A lone lysine projects from the middle of a helix otherwise rich in small, hydrophobic and acidic side chains. That helix and part of a second form the site considered here on an ESAT-6-like protein from Mycobacteriaceae. The binder is an antibody Fv, numbered sequentially along each chain. All structures and effects on binding are computed, not measured.

Target sequence: MSQIRHSFAAIEGQLAEMTGTVAVLTAKREEMDSELTTWTNYWHGDAHEAANQFSRRVTSTLDNVITATNNYIKKANIANEEMRAQEATNAAQWA

Starting design: VH: EVKLQESGPSLVKPSQTLSLTCSVTGDSITRGNWSWIRQFPGNRLEYMGFVNSLGLTLYNPSLKSRISITRDTSKNQYYLDLNSVTTEDTAVYYCANLFRGYWGQGTTVTVSS VL: DIELTQSPATLSVTPGNSVSISCRASQSVRYYLGRDGLFWYQQKSHESPRLLIKYSSKLESGIPSRFSGSGSGTDFTLSINSVETEDLAVYFCQQFGLSSWTFGGGTKLEIK

A model of the two together, with the target as the first chain:
């Protein structure tokens, strides 16, 4: 029982760490809008348009990764809490 | 121009729930991380938690049993509920987006009988 | 939790001189691909904190260049070169740890 409870707490701690990490990644992604605008404005003519298209693909990909990771964390938190609750119920039955 | 404004009661009795609202204009709370921070008498700052773009929350472990942060994206507002307050919860409460450097003006909450 | 210890608690300085404020973390705050999760804030009387420095050393837009940050891992320094009277404030460090985020206790800068 104590090893199982430590495992749920360890998973909860890992998920909290991932949540904090994604928060920083989100902040960096938002900073990229300004940095990429400055960088692409350095280019002119056809190179400017190509730089803009590339930056949009990069930022779109990053947005998808952030969203997918947040959804995974959300589902993993729910699953971990359901397992913790079930183990507490099982322990109470045999107490 | 992005503005954050805290609102709620300035006086709360011990054992009650402290409830605050952060109203955000000029940006959407569906982007980034939206935090609550408090500052005690004597200047000490305590990070309380955030809600992110998908409604996930991260709470200070010392507050986890008493804190709830929620949001209403249709109103562009997010909220703090702190249960079972004591006089030790007397502080200035800020809403903030820490990574973008946005802070509200703060609201003073006194917990007293 | 990661504790942040700021020193000194209070500094007094004559305008034009330089100062350094220390922030020491109880554990490394280098979480993010070689970046330290440490920010510096300035808070003037009756105002909200103002972000000065991100990620140990990145100066925030609009902050005077007399402010700088340095250090890595556990030991960090905010430097103010040629202090001005408008720099009267309390300065805080903050870390963005993996499971919780914490602030230092603050350093009050007084102007003589």
């Amino acid at each position: 029982m104590s090893q199982i409870r430590h495992s749920f707490a360890a998973i909860e701690g890992q998920l909290a760490e991932m949540t904090g990490t994604v928060a920083v990644l989100t902040a960096k992604r938002e900073e990229m809008d300004s940095e990429l605008t400055t960088w692409t404005n350095y280019w002119h003519g056809d190179a400017h348009e190509a730089a803009n298209q590339f930056s949009r693909r990069v930022t779109s990909t990053l947005d998808n990764v952030i969203t997918a990771t947040n959804n995974y964390i959300k589902k993993a938190n729910i699953a971990n809490e359901e397992m913790r609750a079930q183990e507490a119920t099982n322990a109470a039955q045999w107490a | 121009e992005v503005k954050l404004q805290e609102s709620g009661p300035s006086l709360v009795k011990p054992s009650q729930t402290l409830s605050l609202t952060c109203s955000v204009t000029g940006d959407s709370i569906t982007r980034g991380n939206w935090s609550w921070i408090r500052q005690f008498p004597g200047n000490r700052l305590e990070y309380m938690g955030f809600v992110n773009s998908l409604g996930l929350t991260l709470y200070n472990p010392s507050l986890k049993s008493r804190i709830s942060i929620t949001r209403d994206t249709s109103k562009n507002q997010y909220y703090l509920d702190l249960n079972s307050v004591t006089t030790e919860d007397t502080a200035v409460y800020y809403c903030a987006n820490l990574f973008r450097g946005y802070w509200g003006q703060g609201t003073t909450v006194t917990v007293s009988s | 939790d990661i504790e942040l210890t700021q020193s000194p608690a209070t500094l007094s300085v004559t305008p034009g001189n330089s100062v350094s404020i220390s922030c020491r973390a109880s554990q490394s705050v280098r979480y993010y691909l070689g970046r330290d999760g440490l920010f510096w804030y300035q808070q003037k009387s009756h105002e909200s904190p103002r972000l000065l420095i991100k990620y140990s050393s990145k100066l925030e837009s609009g902050i005077p260049s007399r402010f700088s940050g340095s250090g890595s891992g556990t030991d960090f320094t905010l430097s103010i070169n040629s202090v001005e009277t408008e720099d009267l404030a309390v300065y805080f460090c903050q870390q963005f740890g993996l499971s919780s985020w914490t602030f230092g206790g603050g350093t009050k800068l007084e102007i003589k």

Each variant is built on, and compared with, the baseline, meaning the best design so far.

## Variant 1: positions 56, 32 and 55

Heavy-chain Leu56Gly accompanies light-chain Tyr32Arg and Tyr55Arg. Leu56 rests against target Asn70, Ile73 and Lys74, Tyr32 meets target Thr21, and Tyr55 grazes the site. The predicted result is a loss of binding relative to the baseline. No reliable pose emerges, though added positive charge near target Lys28 may be unfavorable.

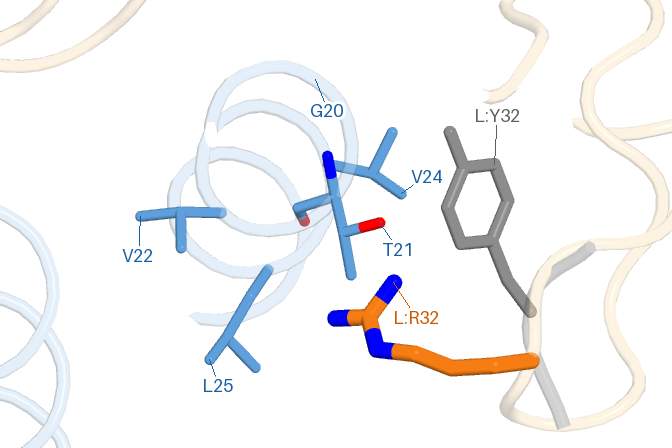
Light-chain Tyr32Arg, overlaid on the earlier pose near target Thr21, Val24 and Leu25, with the old side chain gray, the new one orange and target residues blue. These views use one predicted model apiece and draw its polar contacts as dashes; the description keeps to bonds found in a majority of the models.

## Variant 2: the third heavy-chain loop

Heavy-chain Arg100Ser and Gly101Pro replace an arginine that brushes target Glu30 and a glycine without lasting contact. Predicted binding trails the baseline. The complex cannot be modelled confidently; proline may distort the loop, but the substitutions are not tested separately.

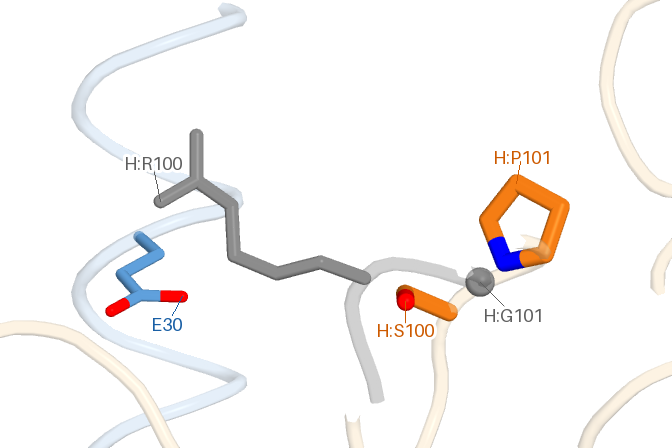
Heavy-chain Arg100Ser and Gly101Pro with target Glu30.

## Variant 3: positions 31, 54 and 98

Heavy-chain Arg31Gly and Leu54Ile join light-chain Leu98Ile. Arg31 skims target Glu30, while Leu54 and Leu98 lie against target Asn70 and Glu17, respectively. Introduced into the baseline, they produce a predicted loss in binding. The pose is too uncertain to show why.

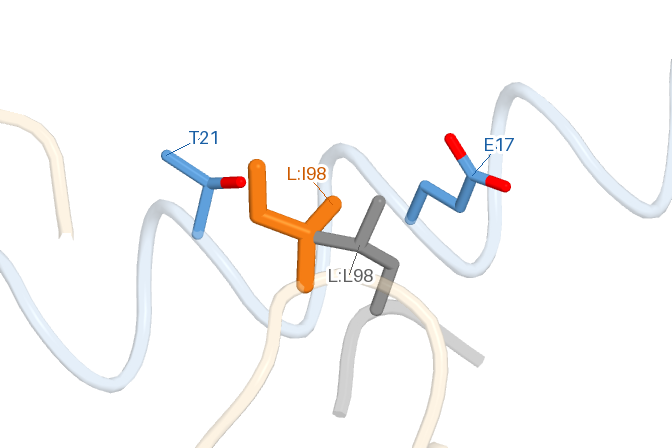
Light-chain Leu98Ile beside target Glu17 and Thr21.

## Variant 4: positions 50, 54 and 98

Heavy-chain Phe50Tyr and Leu54Ile are combined with light-chain Leu98Met. Phe50 covers target Thr19 and Ala23, and the leucines touch target Asn70 and Glu17. Checked in silico, this looks like a downgrade. Although the chemistry changes little, no dependable pose is found, and the cause is unresolved.

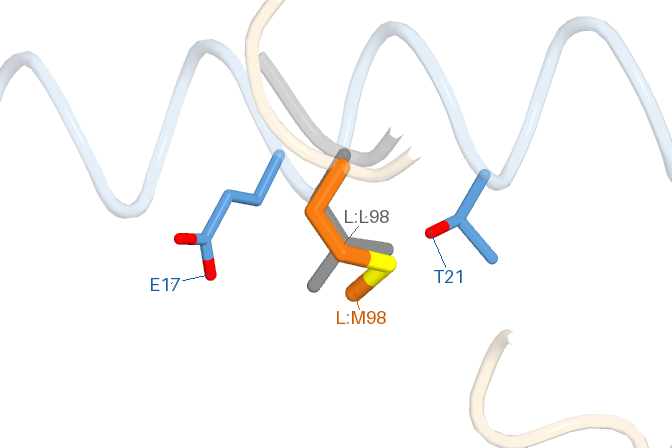
Light-chain Leu98Met, overlaid on the earlier pose near target Glu17 and Thr21.

## Variant 5: positions 31 and 52

Heavy-chain Arg31Phe and Asn52Tyr replace the arginine near target Glu30 and an asparagine hydrogen-bonded to target Asn70. In terms of predicted binding, this is a step backward. The new contacts are uncertain, but a ring at 52 may crowd the target's helices.

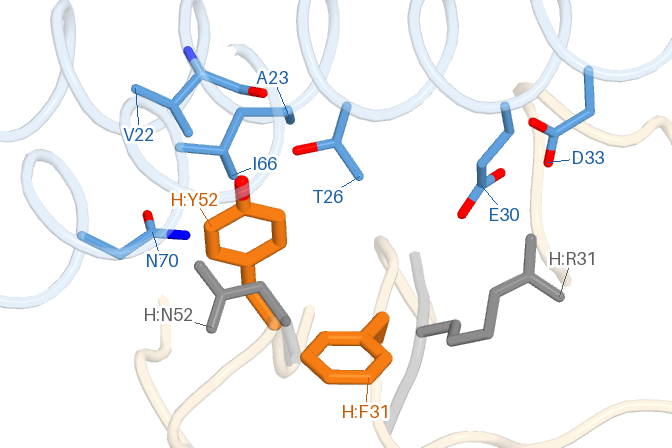
Heavy-chain Asn52Tyr and Arg31Phe, overlaid on the earlier pose near target Thr26, Glu30 and Asn70.

## Variant 6: position 98

Light-chain Leu98Lys changes only the leucine lying against target Glu17. The result is a predicted gain in binding. Lysine keeps that contact, and its positive charge plausibly suits the acidic neighbor, although no salt bridge is modelled. This variant becomes the baseline.

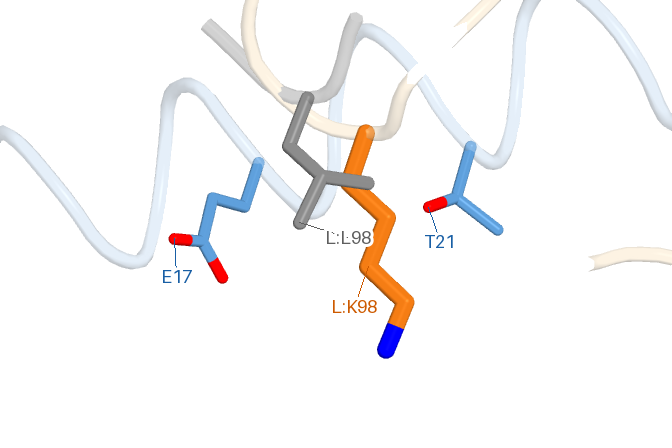
Light-chain Leu98Lys beside target Glu17 and Thr21.

## Variant 7: positions 99 and 101

Heavy-chain Phe99His accompanies light-chain Ser99Pro and Trp101Tyr. Phe99 sits on target Val24 and Ala27, Ser99 on target Glu17, and Trp101 on target Ala23. Predicted binding falls behind the baseline, with no trustworthy pose. Polar histidine may be a poor match for valine and alanine, but its share of the loss is unknown.

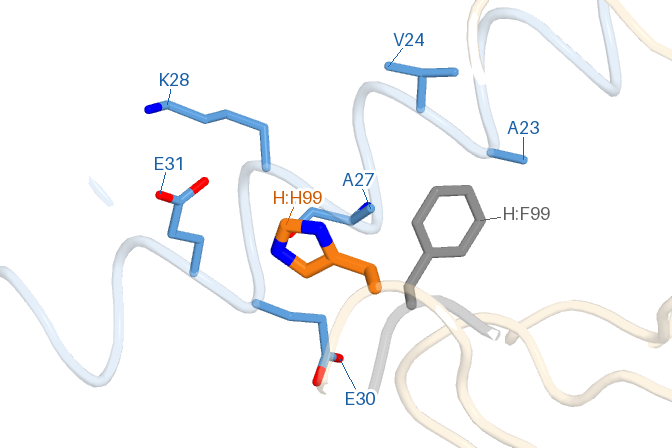
Heavy-chain Phe99His near target Ala23, Val24 and Ala27.

## Variant 8: position 31

Heavy-chain Arg31Ser shortens the side chain that brushes target Glu30. Introduced alone, it produces a predicted loss in binding and leaves the pose uncertain. Glycine and phenylalanine here also belong to losing variants, so arginine may supply an electrostatic attraction that its slight contact understates.

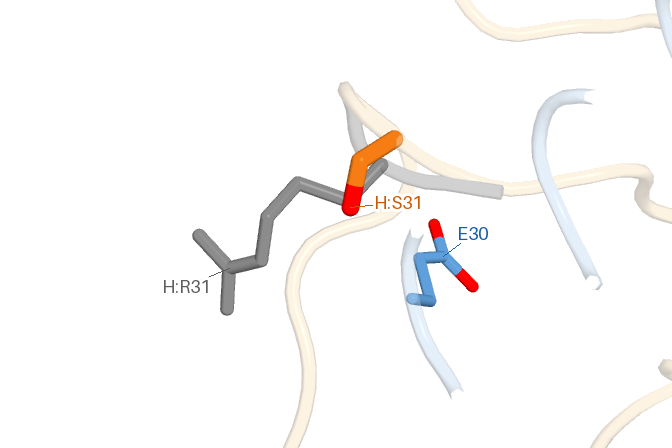
Heavy-chain Arg31Ser, overlaid on the earlier pose near target Glu30.

## Variant 9: positions 32 and 52

Heavy-chain Gly32His and Asn52Phe join light-chain Tyr32Met. The Gly32 backbone hydrogen-bonds to target Glu30, Asn52 bonds to target Asn70, and Tyr32 has no persistent contact in this baseline. In silico, this looks like a large downgrade. No credible pose remains; bulk at either heavy-chain position could prevent a close approach.

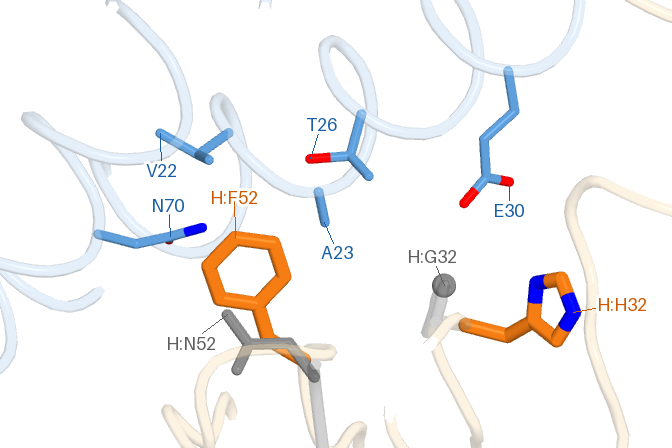
Heavy-chain Asn52Phe and Gly32His, overlaid on the earlier pose near target Thr26, Glu30 and Asn70.

## Variant 10: position 52

Heavy-chain Asn52Asp turns the amide bonded to target Asn70 into a carboxylate of similar size. For predicted binding, it is a large step backward. The pose is unreliable, but charge is the likely cause, since a carboxylate is costly to bury without a positive partner.

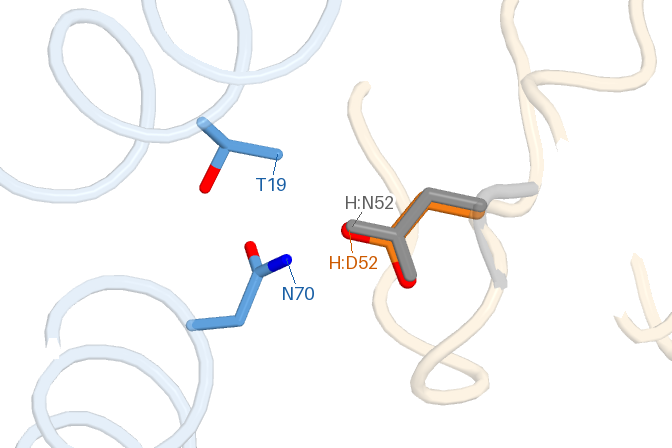
Heavy-chain Asn52Asp, overlaid on the earlier pose near target Thr19 and Asn70.

## Variant 11: positions 52, 58 and 54

Heavy-chain Asn52Tyr and Leu58Phe accompany light-chain Lys54His. Asn52 bonds to target Asn70, Leu58 touches target Ala16, and Lys54 forms a salt bridge with target Glu31. The computed result is a loss of binding, without a convincing pose. An aromatic residue at 52 again accompanies a loss, though removing the salt bridge could also contribute.

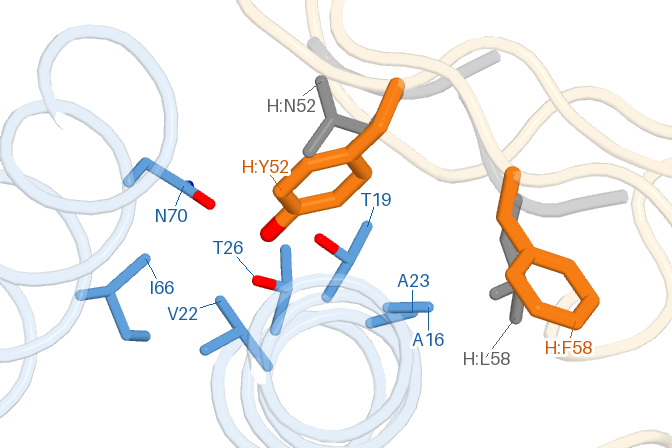
Heavy-chain Asn52Tyr and Leu58Phe, overlaid on the earlier pose near target Ala16, Thr19 and Asn70.

## Variant 12: the first light-chain loop

Light-chain Tyr32Phe and Leu33Asp replace residues that make no consistent contact in the baseline. Predicted binding surpasses that of the baseline. Phe32 settles onto target Val24 and Leu25, and Asp33 forms a salt bridge with target Lys28. The loop thus appears to match both a hydrophobic patch and the adjacent charge. Nearby, light-chain Arg35 takes over from Lys54 and Lys58 in pairing with target Glu31. Both substitutions are carried forward.

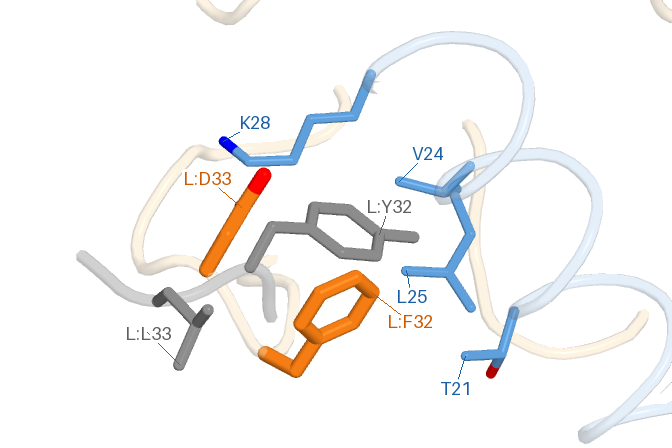
Light-chain Tyr32Phe and Leu33Asp with target Val24, Leu25 and Lys28.

## Variant 13: positions 52, 58 and 31

Heavy-chain Asn52Leu and Leu58Gln join light-chain Tyr31Phe. Asn52 bonds to target Asn70, Leu58 contacts target Ala16 and Thr19, and Tyr31 touches target Val24. Together they produce a predicted gain in binding.

Leu52 gives up the hydrogen bond and nestles against target Val22, Ala23 and Thr26, a largely nonpolar surface that may suit a moderate aliphatic side chain better than a ring or a charge. Gln58 hydrogen-bonds to the backbone of target Ala16, while Phe31 stays on Val24. Heavy-chain Asn33 loses its hold on target Ala23. The substitutions share the credit and enter the baseline.

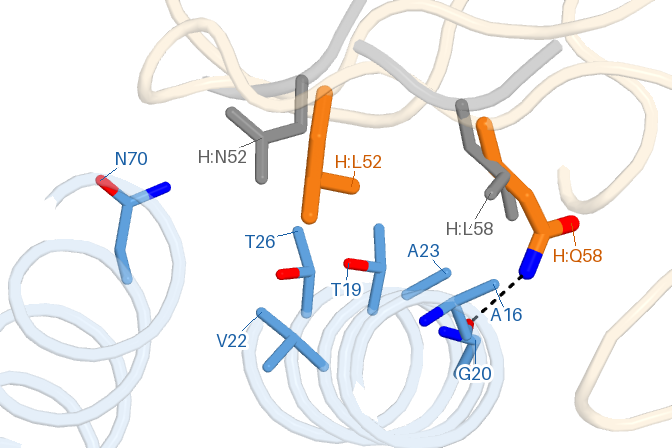
Heavy-chain Asn52Leu and Leu58Gln with target Ala16, Val22, Ala23 and Thr26.

## Variant 14: positions 56, 35 and 101

Heavy-chain Leu56Asn accompanies light-chain Arg35Glu and Trp101Tyr. Leu56 contacts target Thr19, Asn70 and Ile73. Arg35 pairs with target Glu31 but lies near the like-charged Lys28, and Trp101 only grazes target Ala23. In silico, this looks like an upgrade.

Asn56 hydrogen-bonds to the backbone of target Asn70 and lies against that residue and Lys74. Glu35 reverses the electrostatics, pairing with target Lys28 while sitting near Glu31. Tyr101 remains marginal, and light-chain Ser99 gains a hydrogen bond to target Glu17. The new polar pairings probably help, though no substitution is isolated. All three are retained.

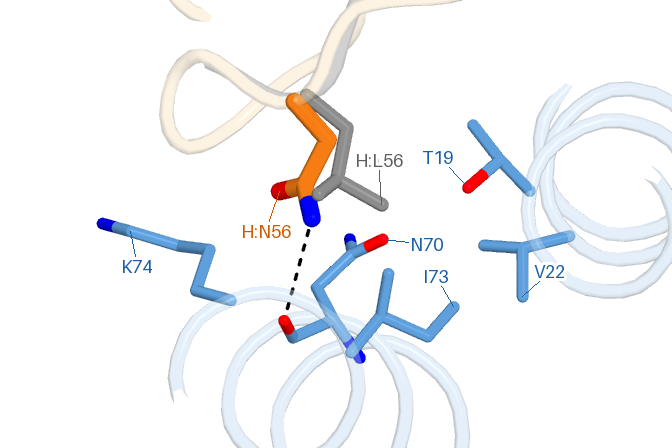
Heavy-chain Leu56Asn near target Asn70, Ile73 and Lys74.

## Variant 15: position 33

Light-chain Asp33Glu adds one methylene to the residue paired with target Lys28. In terms of predicted binding, it is a large step backward. Glu33 makes no stable target contact, and neighboring Phe32 loses touch with target Leu25. Because the charge is unchanged, side-chain length and loop geometry are the likely explanation.

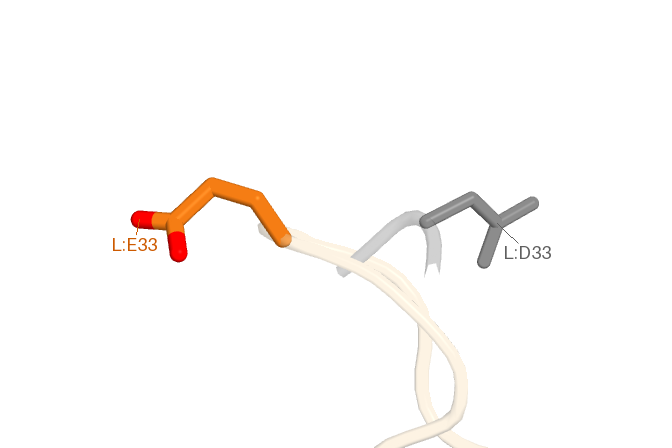
Light-chain Asp33Glu, with the old binder overlaid on the new pose and no target residue close enough to be drawn.

## Variant 16: positions 57, 31 and 32

Heavy-chain Thr57Leu joins light-chain Phe31Glu and Phe32Pro. Thr57 skims target Thr19; both phenylalanines touch target Val24, and Phe32 also reaches Thr21 and Leu25. The predicted result is a large loss of binding. No pose is secure, but removing both rings plausibly uncovers the hydrophobic patch.

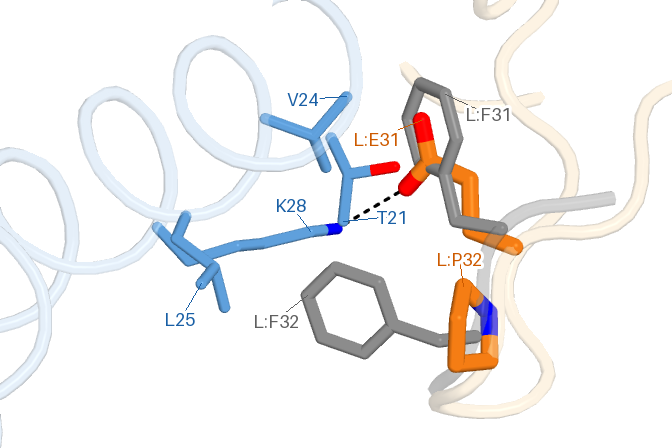
Light-chain Phe31Glu and Phe32Pro near target Thr21, Val24, Leu25 and Lys28.

## The resulting design

Variant 14 is the best overall. It carries heavy-chain Asn52Leu, Leu56Asn and Leu58Gln with light-chain Tyr31Phe, Tyr32Phe, Leu33Asp, Arg35Glu, Leu98Lys and Trp101Tyr. Its predicted binding is far better than that of the starting design, and its interface is modelled with moderate confidence.

Final design: VH: EVKLQESGPSLVKPSQTLSLTCSVTGDSITRGNWSWIRQFPGNRLEYMGFVLSLGNTQYNPSLKSRISITRDTSKNQYYLDLNSVTTEDTAVYYCANLFRGYWGQGTTVTVSS VL: DIELTQSPATLSVTPGNSVSISCRASQSVRFFDGEDGLFWYQQKSHESPRLLIKYSSKLESGIPSRFSGSGSGTDFTLSINSVETEDLAVYFCQQFGKSSYTFGGGTKLEIK

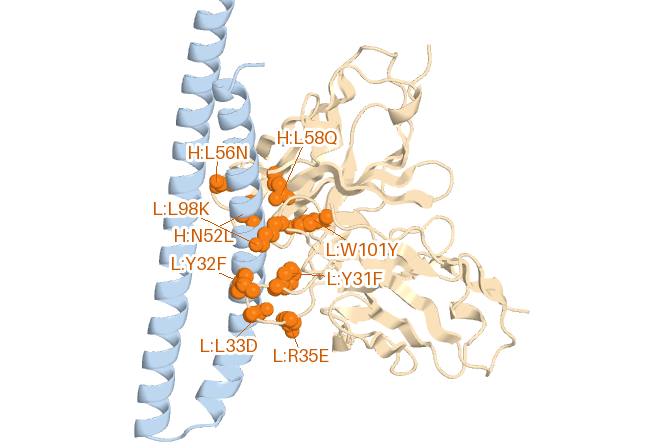
The whole final complex, with the target pale blue, the binder pale orange and side chains that differ from the start as orange spheres.

The predictions favor a hydrophobic center. Phenylalanines at heavy-chain 50 and 99 and light-chain 31 and 32, together with leucine at heavy-chain 52, cover the target's helix face from Thr19 to Ala27.

Around that center, they favor matched charges and hydrogen bonds. Target Lys28 takes aspartate at light-chain 33 and glutamate at 35. Target Glu17 suits lysine at light-chain 98, while Glu12 and Glu31 pair with heavy-chain Lys64 and light-chain Lys54, respectively. Amides at heavy-chain 56 and 58 reach the target backbone at Asn70 and Ala16, and heavy-chain Arg31 and Gly32 are best kept beside target Glu30.

The clearest predicted penalties, each seen alone, come from aspartate at heavy-chain 52, glutamate at light-chain 33 and serine at heavy-chain 31. On the weaker evidence of combined substitutions, the predictions also disfavor rings at heavy-chain 52, bulk at heavy-chain 32, and charged or polar replacements for the central phenylalanines.